The target was the H-type lectin domain-containing protein from Fusobacterium.

Target sequence: MENLFRVENKDVTSRVTNCKNAALKKIKIDRLCIMQFIITSEAAASINNKCTIYFDESFTDTPFVVLTDNNSGTNQVTSPSLDWAETTRITVSNFAGSFTLMAIGYI

Starting minibinder sequence: QLSVSEKKKAKKALLNVLKKLAKKNKNKKAIEDVMKALEKFDDDDEDMEDFFAKILADMFKTFGFTFKEMNDFLDALAKEAQ

A model of the two together, with the target as the first chain:
Amino acid sequence: MENLFRVENKDVTSRVTNCKNAALKKIKIDRLCIMQFIITSEAAASINNKCTIYFDESFTDTPFVVLTDNNSGTNQVTSPSLDWAETTRITVSNFAGSFTLMAIGYI
Amino acid sequence: QLSVSEKKKAKKALLNVLKKLAKKNKNKKAIEDVMKALEKFDDDDEDMEDFFAKILADMFKTFGFTFKEMNDFLDALAKEAQ
């Protein structure tokens, strides 16, 4: 019997460029899909860091994206920013340490 | 596509988790306003899924939830809906 909210956790490090580690928690209800990413950059100094997150499945339209700095303290130089979002991927720049991202849309 | 029964269960689960969250969070009033808006949807309303998506986006953006807080909320939601 299928759960109403389907939850999947997976390592997606191979789908994210310029990261040390990337984890995905995916929650689905019908066609609505929520992808929560926690992305850890390479250790030490990341100048002009840019990472691309390739989704493990495509949204039918551009997802709604929320981006958060996951470090305990803020650093103005390292505040992450969303470059752009697509049905298949998201590009983030100006990050160091870790950041989190939520993409919400229909599959 | 969700059945009417599944939409009712999802709505009930969301309301229950939001109610508990409102007791513990600095954004109590905003969460309660979201609950009031959610209660106005009929159980078979086609727009309820889009409203779920908007609520979740707002919890990150407007309410200032940390990643841990949002993750805990979603886990609670999935458990409540079982």

All structures and outcomes described here were predicted by a model, and none was measured experimentally.

The first variant combined K61T and L74I and left predicted binding about the same. In the binder's third helix, Lys61 had rested against target Phe64 and Val66, while threonine reached only Phe64. In the fourth helix, Leu74 had touched target Ile27 and Gln36, while isoleucine kept only Ile27. The lost contacts were apparently dispensable in this combination, and neither change was kept.

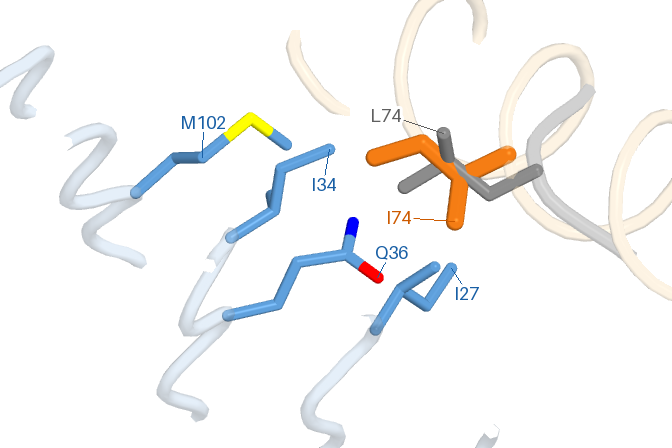
L74I is shown with target Ile27, Ile34, Gln36 and Met102, with the old side chain in gray, the new one in orange and target residues in blue. Throughout, dashed lines are the polar contacts of just the one model drawn; the description keeps to bonds found in a majority of the models.

L74Q was predicted to weaken binding severely. The leucine had lain against target Ile27 and Gln36, but with glutamine the model could not place the binder reliably. Since isoleucine had been tolerated, the position probably needed a nonpolar side chain more than one exact shape.

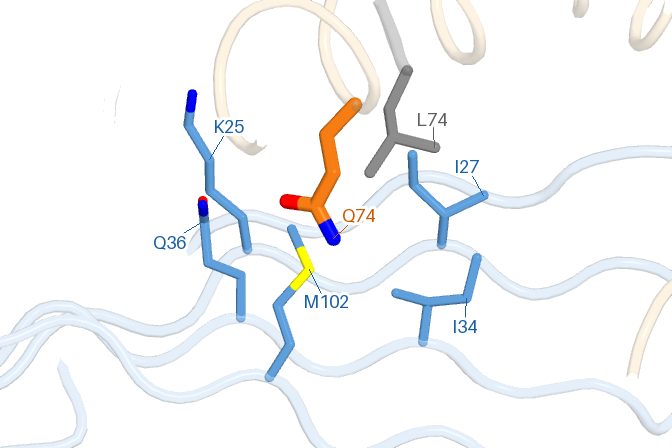
L74Q is shown with target Lys25, Ile27, Ile34, Gln36 and Met102.

With K9G and L56Q together, the binder was much less likely to bind, by the model. Lys9, in the first helix, had touched target Leu4, and Leu56, in the third, had met target Ile34. No dependable binding arrangement emerged for the variant. Glycine can destabilize a helix and glutamine is poorly suited to a hydrophobic contact, so either could have been responsible.

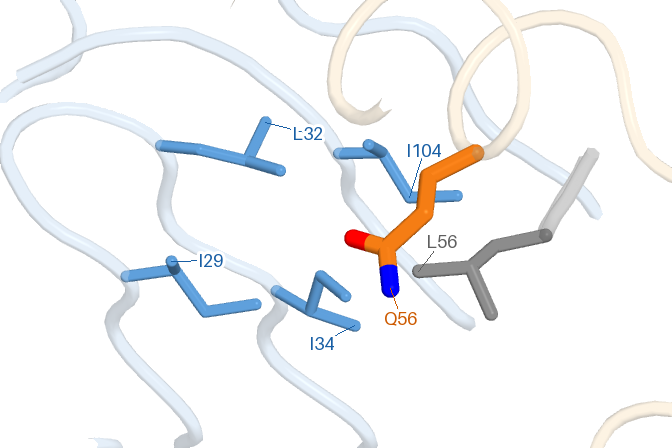
L56Q is shown with target Ile29, Leu32, Ile34 and Ile104.

A57V was predicted to improve binding. Both alanine and valine at this third-helix position touched target Phe64, and the larger side chain plausibly covered the aromatic ring more fully. Although binder Leu74 lost its contact with target Gln36, the variant became the parent sequence.

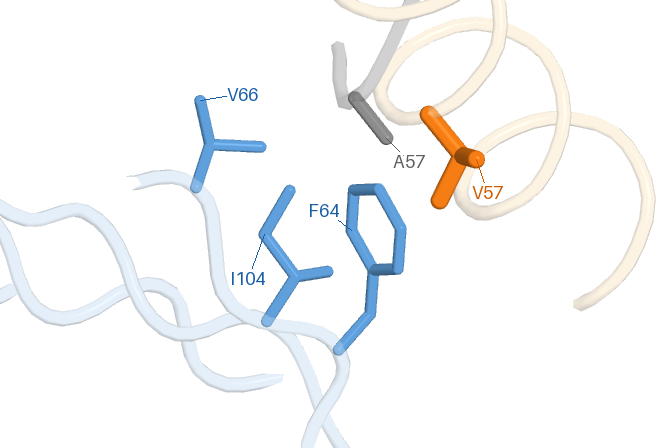
A57V is shown with target Phe64, Val66 and Ile104.

M70Q, in the fourth helix, produced a far poorer predicted binder. Met70 had lain against target Met102, whereas glutamine formed a hydrogen bond to target Thr68 instead. Nearby, binder Phe67 exchanged target Gln36 for Asn70, and Leu74 regained Gln36. The new polar bond seemed a poor substitute for the nonpolar contact between the methionines.

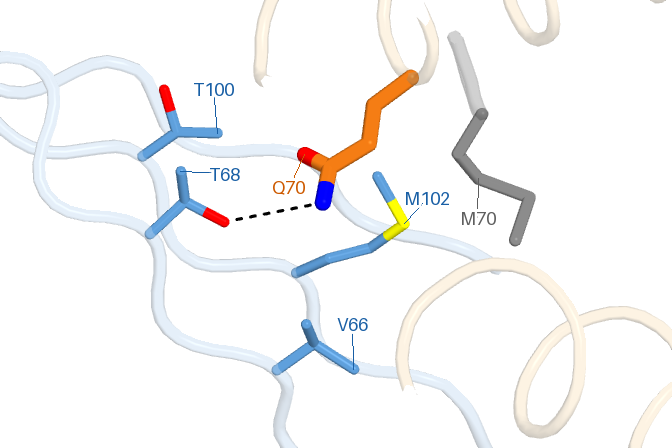
M70Q is shown with target Val66, Thr68, Thr100 and Met102.

The change L77H was predicted to impair binding greatly. Leu77, farther along the fourth helix, had rested on Phe5 in the target's N-terminal loop, and with histidine the binder's placement became uncertain. A polar ring probably could not reproduce the fit of leucine against this hydrophobic residue.

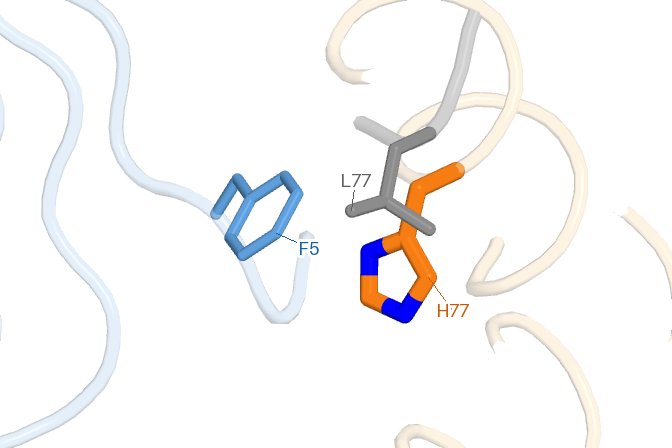
L77H is shown with target Phe5.

N71S was predicted to strengthen binding. Asn71, in the fourth helix, had formed a hydrogen bond to target Lys25, while the shorter serine bonded to target Gln36. A small hydroxyl group may have suited this polar patch of strand better than an amide did. The parent sequence now carried A57V and N71S.

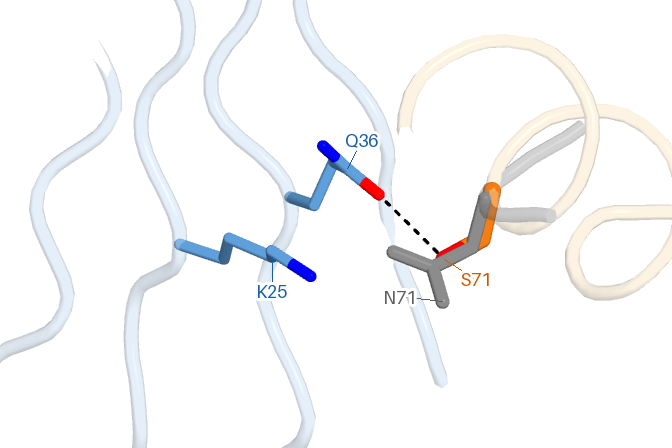
N71S is shown with target Lys25 and Gln36.

Pairing F67W with L77F made the design far less likely to bind, by the model. Tryptophan kept the contacts of Phe67 with target Gln36, Ile38, Thr100, Leu101 and Met102, and added a hydrogen bond to the Leu101 backbone. Phenylalanine at position 77 still touched target Phe5. Elsewhere, however, binder Phe52 lost Phe5 and binder Leu2 lost target Ile29. The added bulk may have disturbed neighboring side chains, although the effects of the two changes could not be separated.

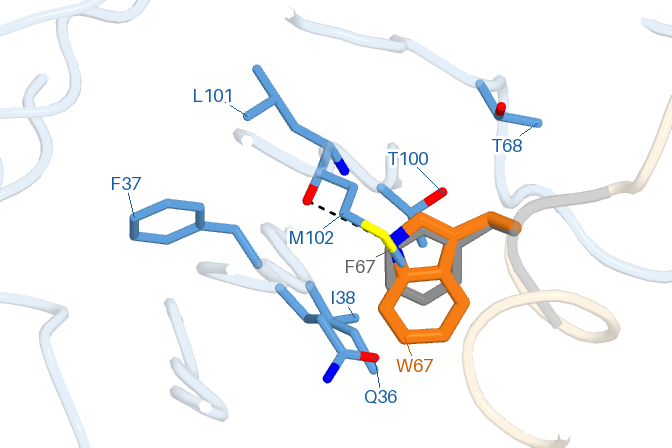
F67W is shown with target Gln36, Ile38, Thr100, Leu101 and Met102.

E6P and E49V together were predicted to weaken binding. In the first helix, Glu6 had touched target Met1 and Leu4, and proline kept only Leu4. In the third, Glu49 had sat close to the like charge of target Asp30, but it had also touched Asp30, Leu32 and Tyr106 and formed hydrogen bonds to the backbone of Arg31 and Leu32. Valine retained only the Asp30 contact. Binder Ala10 gained target Phe5, while Gln1 and Leu2 lost contacts along the target's Ile29 and Asp30. Any relief of charge repulsion was apparently outweighed by these losses or by the proline's effect on the helix.

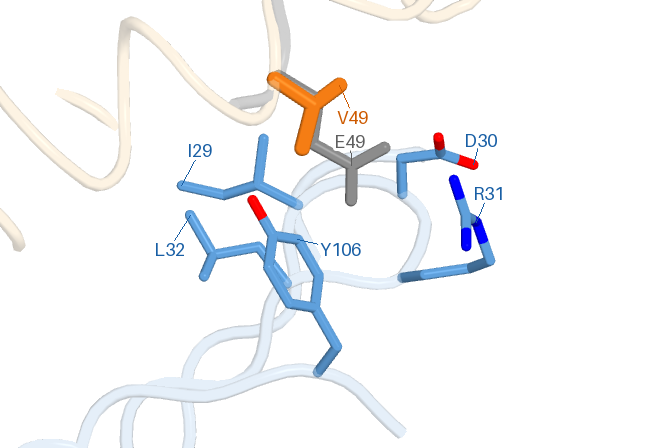
E49V is shown with target Asp30, Arg31, Leu32 and Tyr106.

V57I made no appreciable difference to predicted binding. Isoleucine met target Phe64 as valine had, while binder Glu49 lost its contacts with target Leu32 and gained a backbone hydrogen bond to Tyr106. Valine seemed already large enough for the site and was retained.

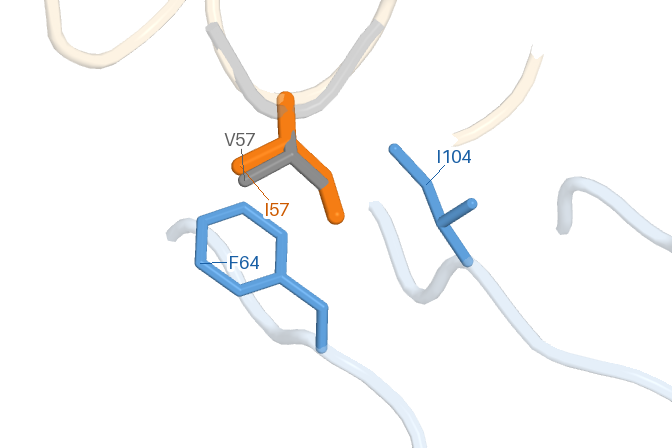
V57I is shown with target Phe64 and Ile104.

The E6Y variant was a much poorer predicted binder. Where glutamate had touched target Met1 and Leu4, tyrosine touched Leu4 and Ile29 and formed a hydrogen bond to the Leu4 backbone. Binder Leu2 lost Ile29, and Phe67 lost target Ile38. The ring may have displaced Leu2, but the contacts did not fully explain so large an effect.

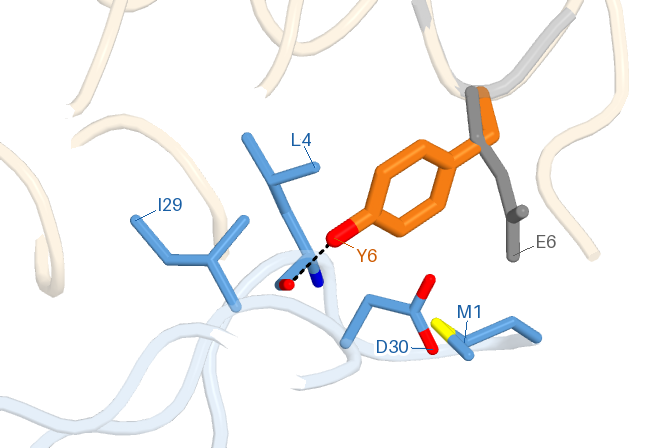
E6Y is shown with target Met1, Leu4, Ile29 and Asp30.

D75W was predicted to impair binding sharply. Asp75, in the fourth helix, had formed a salt bridge with target Lys25. Tryptophan lay against Lys25 and Val7 but could not pair with the lysine's charge, and binder Phe67 lost target Ile38. This suggested that the charge pair mattered more here than added nonpolar surface.

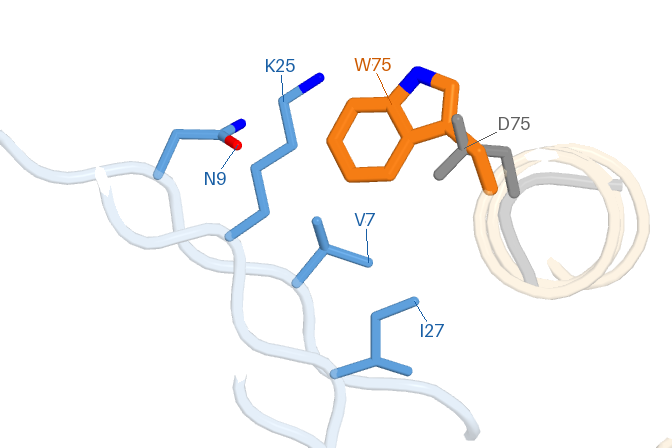
D75W is shown with target Val7, Asn9, Lys25 and Ile27.

With L77Y, binding was predicted to weaken greatly. Tyrosine still touched target Phe5, but binder Phe52 lost that residue and Phe67 lost target Ile38. Contact with target Leu4 passed from binder Lys9 to Leu2 and Ala10. Phe52 had also lost Phe5 in the variant containing L77F, suggesting that a large ring at position 77 crowded a site that leucine could share.

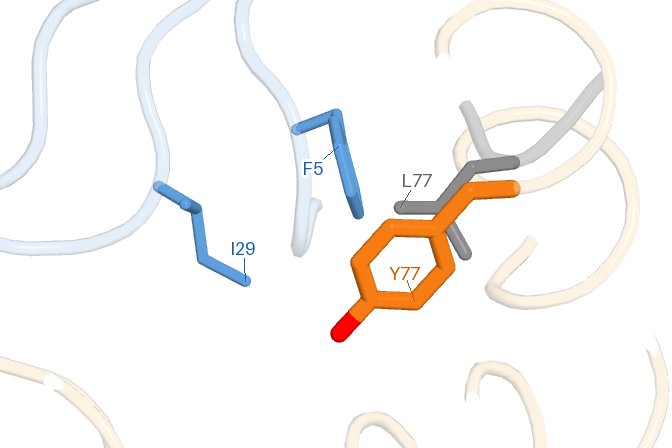
L77Y is shown with target Phe5 and Ile29.

F52M and A53L, adjacent in the third helix, together gave a better predicted binder. Methionine preserved the contacts of Phe52 with target Phe5, Ile29 and Leu32. Ala53 had touched only target Leu32, whereas leucine also reached Ile104 and Tyr106. Binder Glu49 traded its hydrogen bond to the Leu32 backbone for a backbone bond to Tyr106. Fuller coverage of the hydrophobic strands was a plausible cause, though neither change was tested alone. Both joined A57V and N71S in the parent sequence.

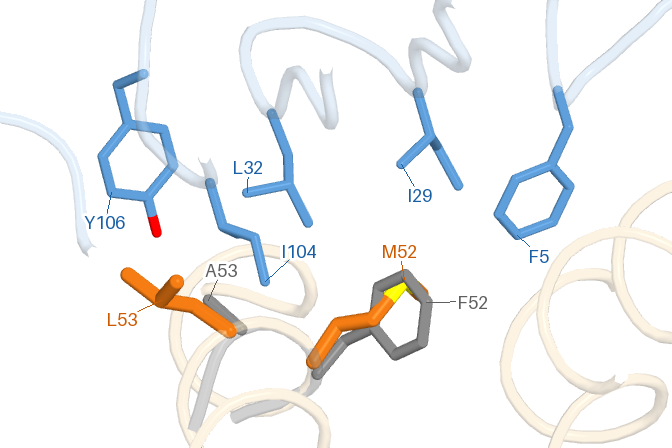
F52M and A53L are shown with target Phe5, Ile29, Leu32, Ile104 and Tyr106.

After N27Q, the design was about as likely to bind as before, by the model. Neither amide at this binder loop position made lasting contact with the target, which was consistent with the lack of effect. Asparagine was retained.

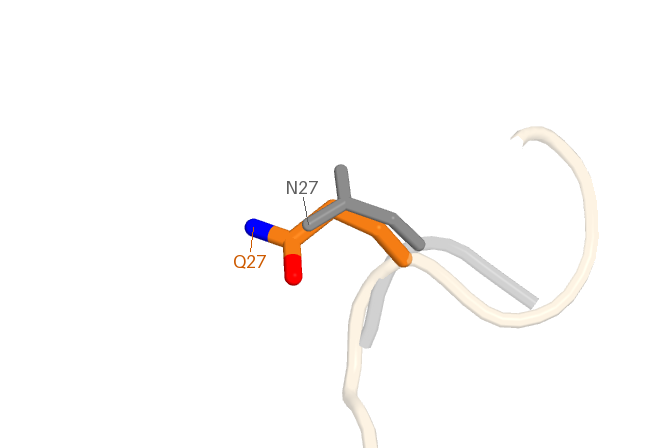
N27Q is shown with no target residue near enough to draw.

F67Q was predicted to weaken binding drastically. Phe67, in the fourth helix, had spread across target Gln36, Thr100, Leu101 and Met102, whereas glutamine only touched and formed a hydrogen bond to target Asn70. Binder Met52 lost target Ile29 and Leu32, and Lys9 lost Leu4. New contacts from binder Leu53, Val57 and Leu74 did not appear to compensate. The phenyl ring had probably anchored this end of the interface.

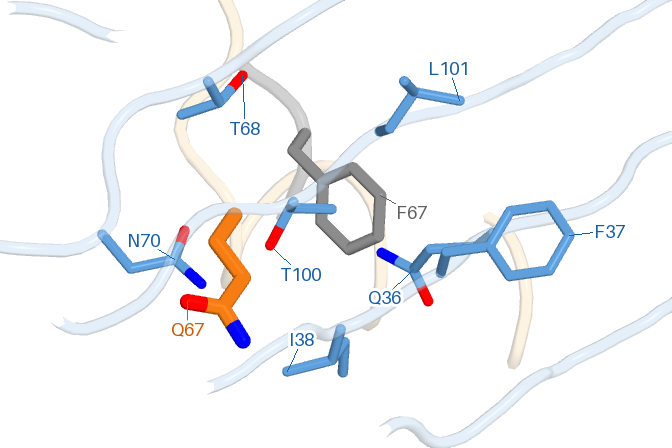
F67Q is shown with target Gln36, Thr68, Asn70, Thr100 and Leu101.

V17A, in the first helix, was predicted to impair binding. Neither side chain touched the target consistently, although binder Ala78 lost its contact with target Phe5. The interface offered little explanation, and valine may instead have helped hold the binder's helices together.

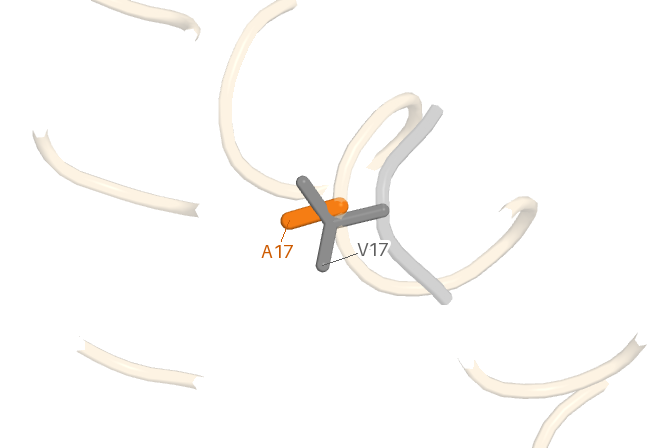
V17A is shown with no target residue near enough to draw.

L77D left the design much less likely to bind, by the model. Aspartate lost the leucine's contact with target Phe5, and the binder shifted on the target. Binder Leu2 moved from target Ile29 and Asp30 to Arg31 and Tyr106, while Glu6 left Leu4 for a salt bridge with Arg31. A charged group was probably incompatible with this hydrophobic site, where aromatic replacements had also fared badly.

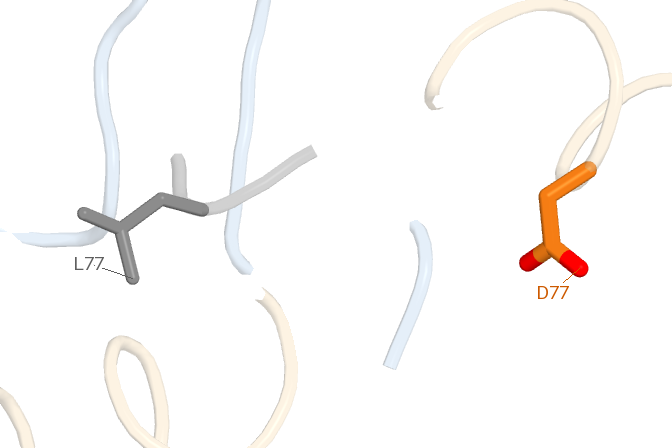
L77D is shown with the old binder laid onto the new pose and no target residue near enough to draw.

The best design overall carried F52M, A53L, A57V and N71S. It was a far better predicted binder than the starting sequence, and its interface was modelled with confidence.

Final sequence: QLSVSEKKKAKKALLNVLKKLAKKNKNKKAIEDVMKALEKFDDDDEDMEDFMLKILVDMFKTFGFTFKEMSDFLDALAKEAQ

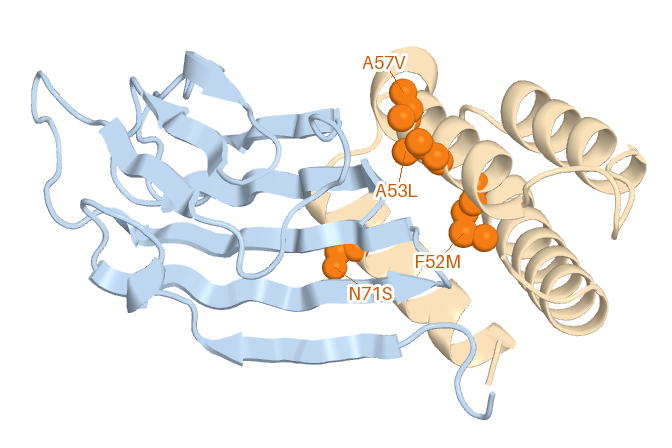
The final complex is shown with the target in pale blue, the binder in pale orange and the side chains that differ from the start as orange spheres.

The predictions favored a binder whose third and fourth helices covered the target's hydrophobic strands with nonpolar side chains of suitable size. In the third helix, these were Met52 and Leu53 around target Leu32, Leu56 against Ile34 and Ile104, valine or isoleucine at position 57 against Phe64, and Phe60 over Val66 and Met102. In the fourth, they were Phe67 and Met70 around target Met102, an aliphatic residue at position 74 near Ile27 and Ile34, and Leu77 against Phe5. Among polar contacts, the predictions favored binder Ser71 bonded to target Gln36 and Asp75 paired with Lys25, and gave no reason to remove Glu49 despite its proximity to target Asp30. They disfavored glutamine in place of the nonpolar interface residues, rings or an acidic group at position 77, large aromatics at positions 6 and 75, and alanine in place of Val17, even though that residue made no lasting contact with the target.